The target is a cyanovirin-N domain-containing protein from leotiomyceta.

Target sequence: MAGNFFATAEGLRLEDGHFLRARLQRIDGEWVDTEINLNEHIGNADGHFEWNSSGFANSAEDIYLSVEGTGPVAVLRARLRREDGEWENRDLNLSERLANNDGQFHVSILLCPTIFEPRSLTLNSSVE

Starting nanobody, numbered sequentially along the chain: EVQLVESGGGLVQAGGSLRLSCVASGIGASLDLVAWYRQPPGNERDWVATIFKRRIDYADSVKGRFTVSRDNAKNTLYLQMNSLEPEDTATYYCWDQTRQIWGQGTLVTVSS

Co-folded model of the target and the binder:
Amino acid sequence: MAGNFFATAEGLRLEDGHFLRARLQRIDGEWVDTEINLNEHIGNADGHFEWNSSGFANSAEDIYLSVEGTGPVAVLRARLRREDGEWENRDLNLSERLANNDGQFHVSILLCPTIFEPRSLTLNSSVE
Amino acid sequence: EVQLVESGGGLVQAGGSLRLSCVASGIGASLDLVAWYRQPPGNERDWVATIFKRRIDYADSVKGRFTVSRDNAKNTLYLQMNSLEPEDTATYYCWDQTRQIWGQGTLVTVSS
Repeated sequence: MAGNFFATAEGLRLEDGHFLRARLQRIDGEWVDTEINLNEHIGNADGHFEWNSSGFANSAEDIYLSVEGTGPVAVLRARLRREDGEWENRDLNLSERLANNDGQFHVSILLCPTIFEPRSLTLNSSVE
Repeated sequence: EVQLVESGGGLVQAGGSLRLSCVASGIGASLDLVAWYRQPPGNERDWVATIFKRRIDYADSVKGRFTVSRDNAKNTLYLQMNSLEPEDTATYYCWDQTRQIWGQGTLVTVSS
């Protein structure tokens, strides 16, 4: 379901650092104004963007959206605070997870790899 | 209202350098979230670089050769282009993302 939402989106912009707004084209061809609150879908895990989470903007600075490349790519850029208090520049390609669902933003759900578990991360050697 | 005017484009031999300027003018003009884009002949507009507060970001194709800077007192955005290649031939535009306005563009032609 991850789609090329950029092709049916117009006027894509970021407001207040976490509201993504655009006109999206519906299936019937009509363009409608819509928004998604990225702060409800993206978090900050020790200085890294994390989908299926929330609150990234609460510990982020210098947040902006850029459109990059010859294929439309919308990239969320920010300085994210780490748990140790240091700040890191981070980027998140929104085009890989956002889709246009009949004029509404839709976030594709991806399964989190089980290798995030401490045991899996330490012992991630294809062993069963 | 606010207008963006690019300048500094021209014909330059491969390996050469150019410095582009983009001046923001009009009531309430200021630079905040601003970028350079370029449109090669017959192609779509491509992102080049963005400057916003403490972040400066470049497209991979220009990293190490191009430098963006700004002078807020003059409301001017700069693009220093070094080691120019024929593939850098394009009309260069500045973009004020906050106001959603484009400049008129300045043509850069890099000859071999």

All structures and binding effects described here come from computational prediction, not from measurement.

Q: In the binder, L33 of CDR1 rests on target Y64. R55 of CDR2 lies against target Y64, R77, A78, R79 and N89, hydrogen-bonds to the A78 and R90 backbones, and forms a salt bridge with D91. What do L33R and R55E do together?

A: The mutant ranks far lower, so the starting nanobody remains the parent sequence. No reliable binding pose emerges. A glutamate at position 55 may repel target D91, though L33R could also contribute.

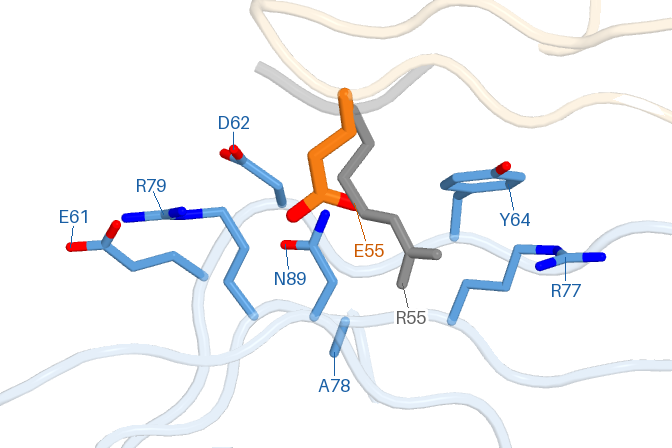
R55E is laid onto the parent's pose near target Y64, R77, R79 and N89, with the old side chain gray, the new one orange and target residues blue. The close-ups each come from a single predicted structure, whose polar contacts are dashed; the text goes by what most predictions agree on, which may be fewer bonds.

Q: Binder F52 covers target D62, I63 and Y64. Its CDR2 neighbour R54 forms salt bridges with target E61 and D62, makes a backbone hydrogen bond to D62 and leans on R79. How do F52R and R54H fare?

A: They come out far behind in the prediction, and the nanobody's placement becomes uncertain. Histidine is mostly neutral and probably cannot maintain the salt bridges, while arginine may be too polar for position 52.

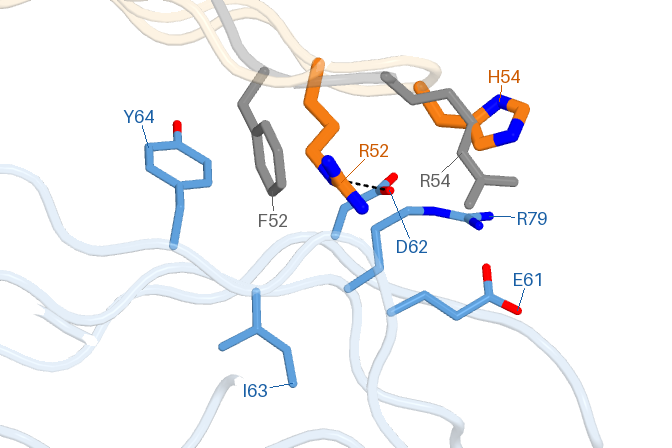
F52R and R54H are shown with target E61, D62, I63, Y64 and R79.

Q: Binder I56, in CDR2, has no steady contact with the target. Does I56L matter?

A: The mutant ranks higher and becomes the parent sequence. Leucine makes no lasting target contact either, so the contacts do not explain the gain.

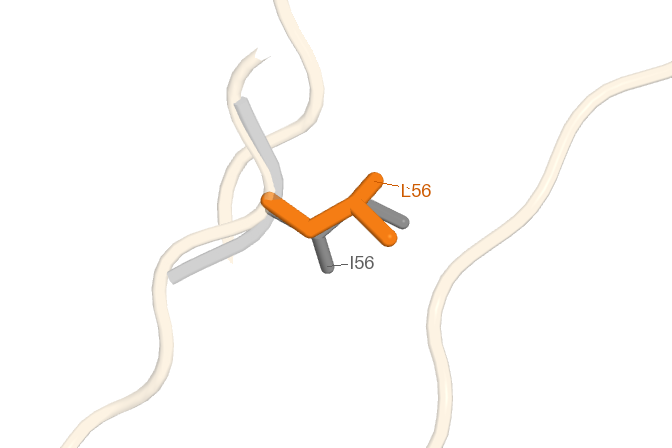
I56L is shown with no target residue close enough to draw.

Q: Binder F52 touches target D62 through Y64, while R55 reaches past target R79 to D91. What follows from F52Y with R55N?

A: The modelled interface deteriorates sharply, leaving no dependable pose. Asparagine is short and neutral, so it probably loses the link to target D91. The effect of tyrosine's added hydroxyl cannot be separated from this.

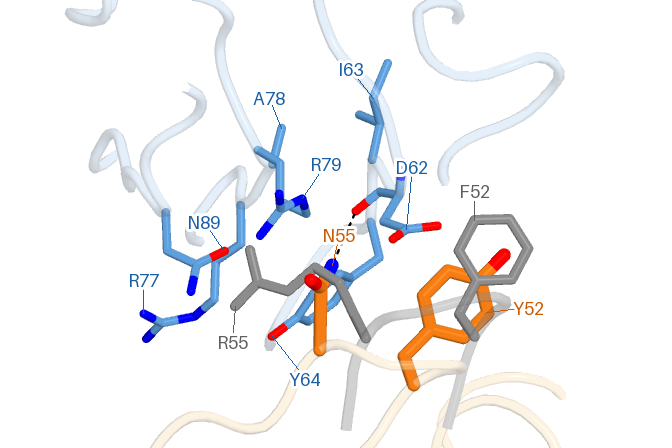
F52Y and R55N appear beside target D62, Y64, R77, R79 and N89.

Q: Binder R54 pairs with target E61 and D62, and binder R55 with target D91. What happens with R54W and R55K?

A: This pair ranks far below the parent sequence, and the prediction cannot settle on a complex. Tryptophan removes a positive charge beside acidic target residues. Lysine keeps its charge but may not reproduce the hydrogen bonds of arginine's broad guanidinium tip.

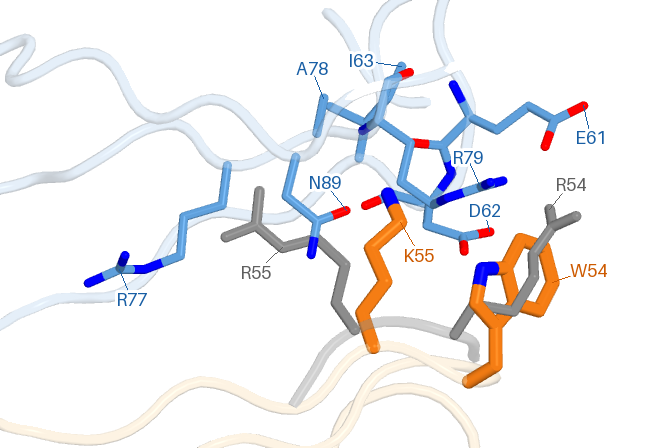
R54W and R55K are overlaid on the parent's pose near target E61, D62, R77 and R79.

Q: Binder L33 and the CDR2 residue T50 both sit against target Y64. What is the effect of L33N plus T50S?

A: The mutant falls far behind in the prediction, with no clear docking arrangement. Both substitutions remove nonpolar surface, which may leave the target's tyrosine ring poorly covered.

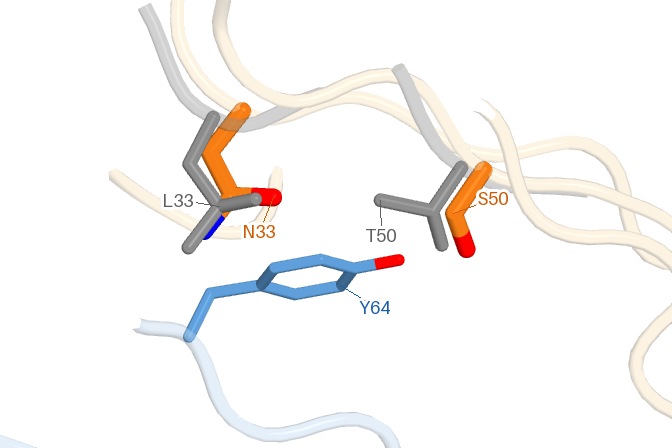
L33N and T50S are drawn with target Y64.

Q: Binder F52 and R55 both touch target Y64, and R55 also bonds to the target backbone at A78 and R90. How does F52W with R55F compare?

A: It ranks much lower and yields no trustworthy pose. A phenylalanine side chain supplies neither charge nor hydrogen bonds, and tryptophan may crowd position 52. Either could account for the loss.

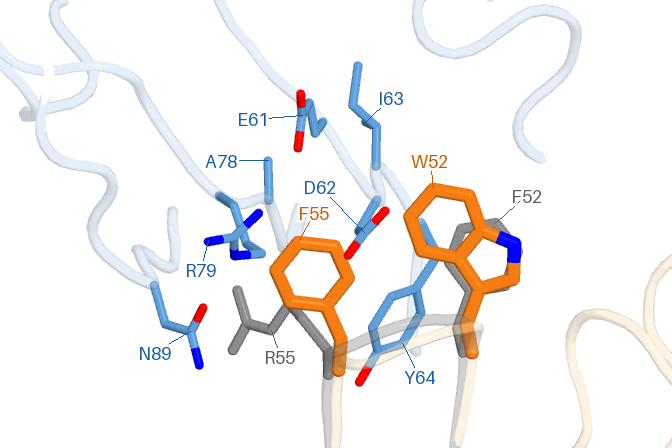
F52W and R55F are placed on the parent's pose beside target D62, Y64, A78 and R79.

Q: Binder T50 contacts target Y64. D57, also in CDR2, hydrogen-bonds to that tyrosine and forms a salt bridge with target R77, though it lies near the like-charged D91. What do T50S and D57V bring?

A: The modelled interface deteriorates greatly, and the binding geometry is unresolved. Valine cannot make aspartate's polar contacts, which is a plausible cause. However, T50S also appears in an earlier losing pair and may share responsibility.

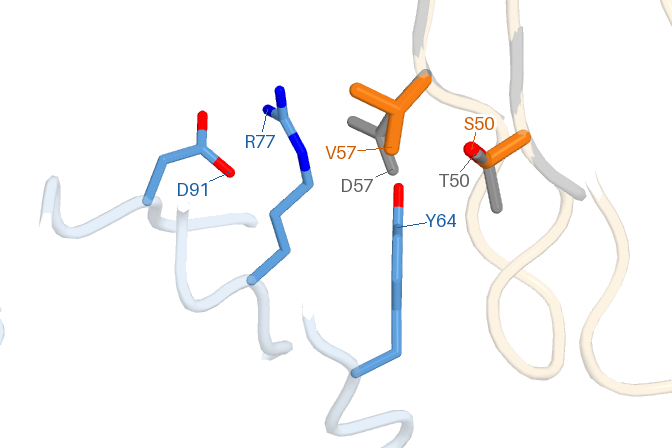
T50S and D57V are superimposed on the parent's pose with target Y64, R77 and D91.

Q: Neither binder V34 in CDR1 nor T98 in CDR3 consistently touches the target. Where do V34P and T98D leave the design?

A: It ranks lower, and neither substitution is kept. Binder D98 gains a backbone hydrogen bond to target R13, and binder Q97 now rests on target L65. These added contacts do not explain the decline, but proline may strain the nanobody's own backbone.

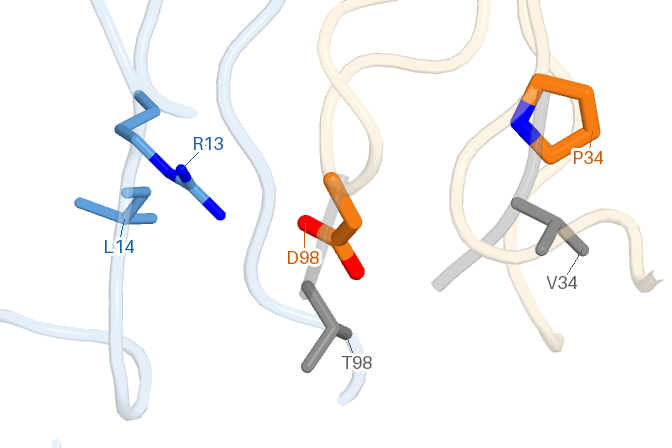
V34P and T98D are shown with target R13 and L14.

Q: Binder F52 lies over target D62, I63 and Y64, and binder R54 bridges to target E61 and D62. What about F52M with R54K?

A: The modelled interface improves, and both substitutions join I56L in the parent sequence. M52 touches target D62 and Y64, while K54 keeps the salt bridge to target E61 and the backbone hydrogen bond to D62. In the binder framework, Y37, D46 and W47 gain contacts with target V67, G69 and S66, respectively. Some packing disappears, including that of binder L33 on target Y64. The flexible replacements may let the nanobody settle differently while preserving nonpolar character at 52 and positive charge at 54, though neither can be credited alone.

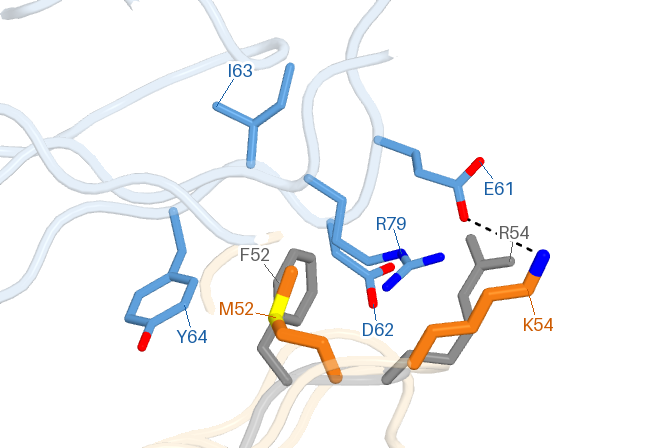
F52M and R54K appear with target E61, D62, I63, Y64 and R79.

Q: Binder T50 meets target Y64. Binder R55 now engages target D62 as well as Y64, R77, R79, N89, D91 and the A78 and R90 backbones. How do T50I and R55T perform?

A: They come out far behind in the prediction, without a convincing pose. Threonine is probably too short to span arginine's site, and isoleucine may fit poorly against target Y64.

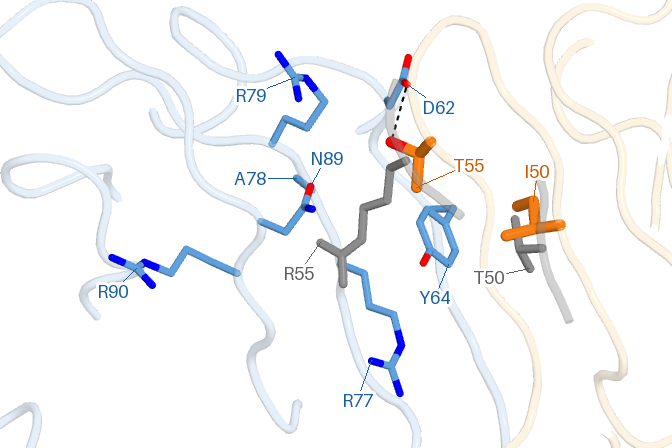
T50I and R55T are drawn among target D62, Y64, R77, R79 and N89.

Q: Binder R55 combines packing along target Y64 and R79 with a salt bridge to D91. What does R55L do on its own?

A: The mutant ranks far lower, and no well-defined complex is predicted. Here the loss belongs to position 55 alone. Leucine's nonpolar surface apparently cannot replace arginine's reach, charge and hydrogen bonds.

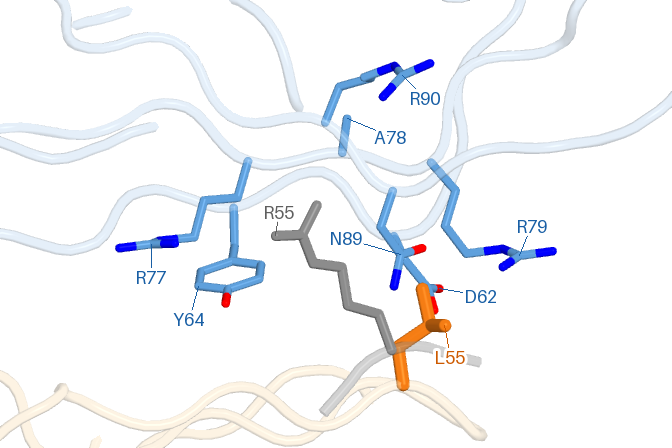
R55L is laid onto the parent's pose near target Y64, R77, R79 and R90.

Q: Binder Q97, in CDR3, touches target Y64 and hydrogen-bonds to the I63 backbone, while binder R55 pairs with target D91. What results from R55N and Q97R?

A: The modelled interface deteriorates severely, with the nanobody's position left in doubt. Losing R55 is a likely cause, so this mutant says little about Q97R itself.

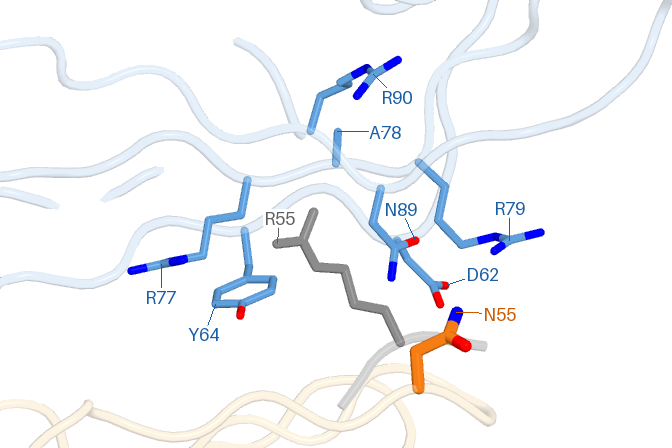
R55N is overlaid on the parent's pose beside target D62, Y64, R79 and N89.

Q: Binder K53, in CDR2, makes a backbone hydrogen bond to target D62, and binder Q97 contacts target I63 and Y64. How does the design respond to K53R and Q97N?

A: It drops far behind in the prediction. R53 only grazes target D62, and N97 hardly reaches target L65. Binder W47 loses its contacts with target S66 and V67, and binder R55 loses its backbone bond to target D62. Binder L33 and D57 regain packing on target Y64 and a salt bridge with R77, respectively, but this does not compensate. Even with similar chemistry, changes in side-chain length seem able to disturb the wider interface.

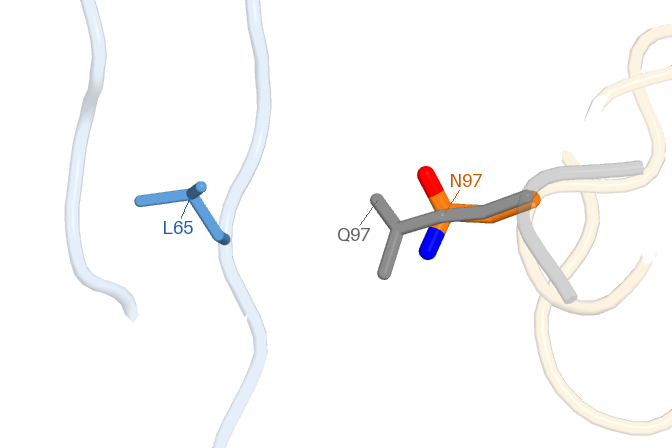
Q97N is shown near target L65, with the parent binder laid onto the mutant's pose.

Q: In the current parent sequence, binder L33 and T98 both lack steady target contacts. What comes of L33Q with T98D?

A: The mutant comes out ahead in the prediction, and both substitutions are carried forward. Neither new residue holds a target contact, so the reason is unclear. T98D also appears in the lower-ranking pair with V34P, which suggests that the accompanying substitution or the surrounding sequence matters.

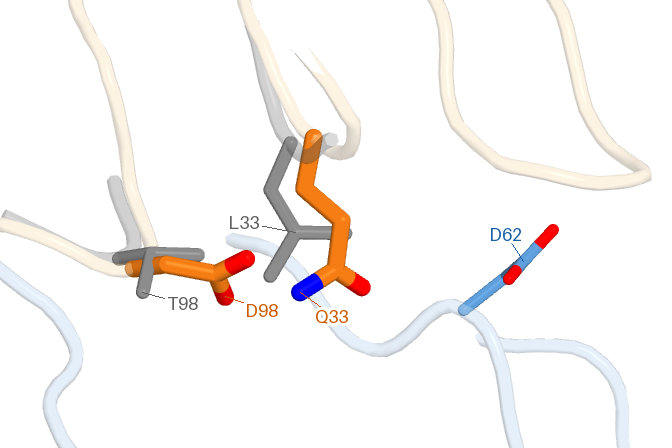
L33Q and T98D are drawn with target D62.

Q: Binder D57 now rests against target Y64 and hydrogen-bonds to it. What does D57Q change?

A: This substitution alone ranks far lower and gives no reliable pose. Glutamine can still form hydrogen bonds, so aspartate's shorter length, or its negative charge near target R77, probably matters.

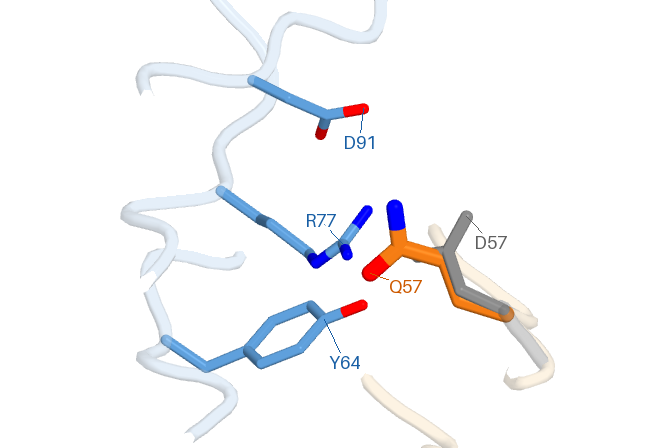
D57Q is placed on the parent's pose with target Y64, R77 and D91.

Q: Binder R55 stretches from target D62 to the A78 and R90 backbones and D91. How does R55S fare?

A: The modelled interface deteriorates markedly. Serine touches and hydrogen-bonds to target D62, but arginine's other contacts vanish, and binder D57 stops packing against target Y64. Local bonding to target D62 seems insufficient without the longer reach.

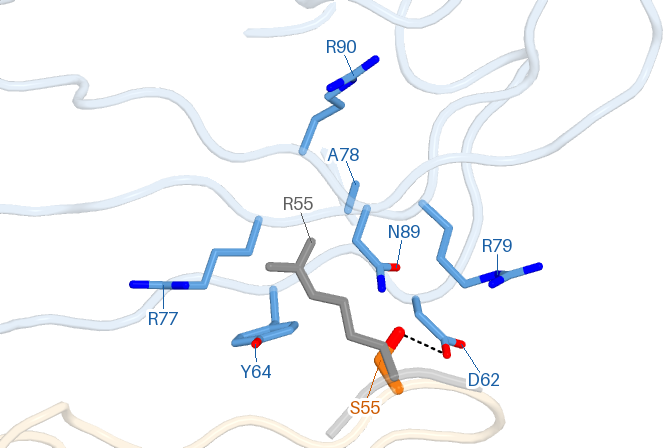
R55S appears among target D62, Y64, A78, R79 and R90.

Q: The side chain of binder R55 runs alongside target Y64, R77, R79 and N89 and pairs with D91. What is the effect of R55I?

A: The mutant comes out far behind in the prediction, which finds no secure placement for it. Isoleucine is branched and nonpolar and, like leucine, cannot supply the salt bridge or the side-chain hydrogen bonds, which probably accounts for the loss.

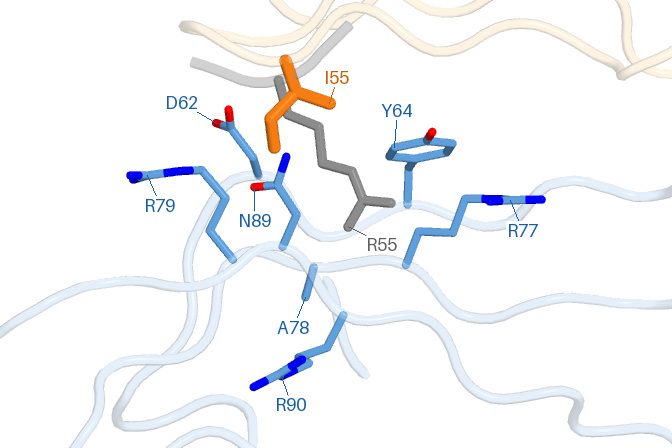
R55I is laid onto the parent's pose beside target Y64, R77, R79 and N89.

Q: Binder R55 bonds to target D62, A78, R90 and D91, while binder Q97 meets target I63 and Y64. What happens with R55H and Q97Y?

A: The mutant ranks far lower, and the parent sequence stands. The pose shifts, with H55 contacting target D62, R79 and N89 but missing A78, R90 and D91. Y97 lies on target Y64 and bonds to the L65 backbone, while binder K53 and Q100 lose their respective contacts with target D62 and E15. Histidine's shorter, mostly neutral side chain is a likely cause, though tyrosine may contribute.

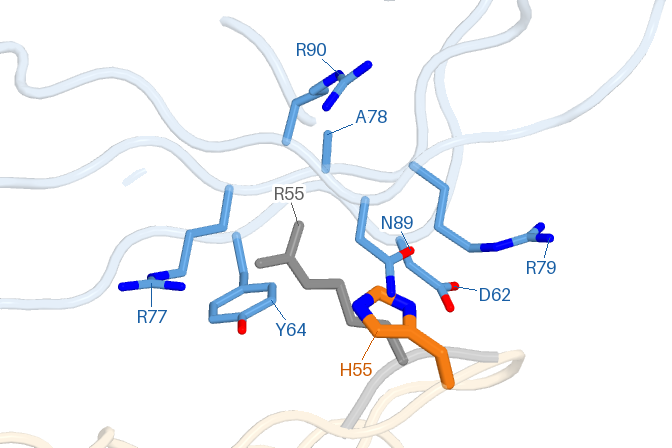
R55H is shown with target D62, Y64, A78, R79, N89 and R90.

The best design overall carries L33Q, F52M, R54K, I56L and T98D. It ranks far higher than the starting nanobody, and its interface is predicted with confidence.

Final sequence: EVQLVESGGGLVQAGGSLRLSCVASGIGASLDQVAWYRQPPGNERDWVATIMKKRLDYADSVKGRFTVSRDNAKNTLYLQMNSLEPEDTATYYCWDQDRQIWGQGTLVTVSS

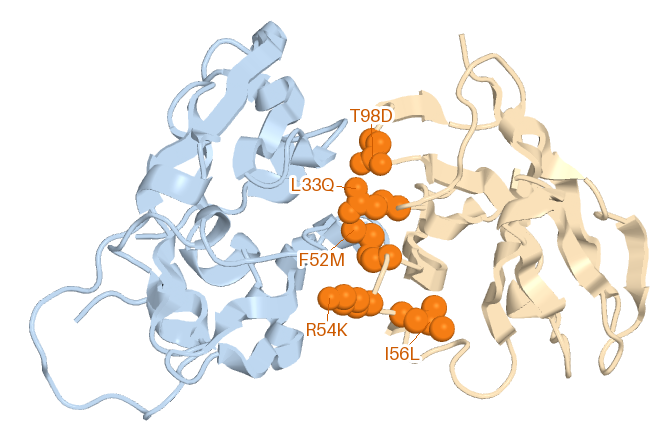
The whole final complex is shown with the target pale blue, the binder pale orange and the side chains that differ from the start as orange spheres.

Against this target, the predictions favor a binder whose CDR2 surrounds target Y64 and complements the charges nearby. Above all, they favor arginine at binder position 55, reaching target D91 and the A78 and R90 backbones. Leucine, serine and isoleucine there each rank far lower on their own, as does every pair that replaces it, even with lysine. Aspartate is preferred at binder position 57, where it hydrogen-bonds to target Y64.

With less certainty, since the evidence comes from paired substitutions, the predictions favor threonine at binder position 50 and a flexible, nonpolar methionine at 52 against target Y64, a positive side chain at 54 facing target E61, and keeping binder K53 and Q97. Binder framework residues Y37, E44, D46 and W47 extend the modelled interface along target S66 through T70, and binder Q100 meets target L14 and E15, though none of these positions is varied.

The changes to avoid are replacing binder R55 or D57 and, more tentatively, removing the charge at 54, enlarging the side chain at 52 or placing proline at 34. The predictions also favor binder L56 and the pair Q33 and D98, so positions without lasting target contacts deserve attention too.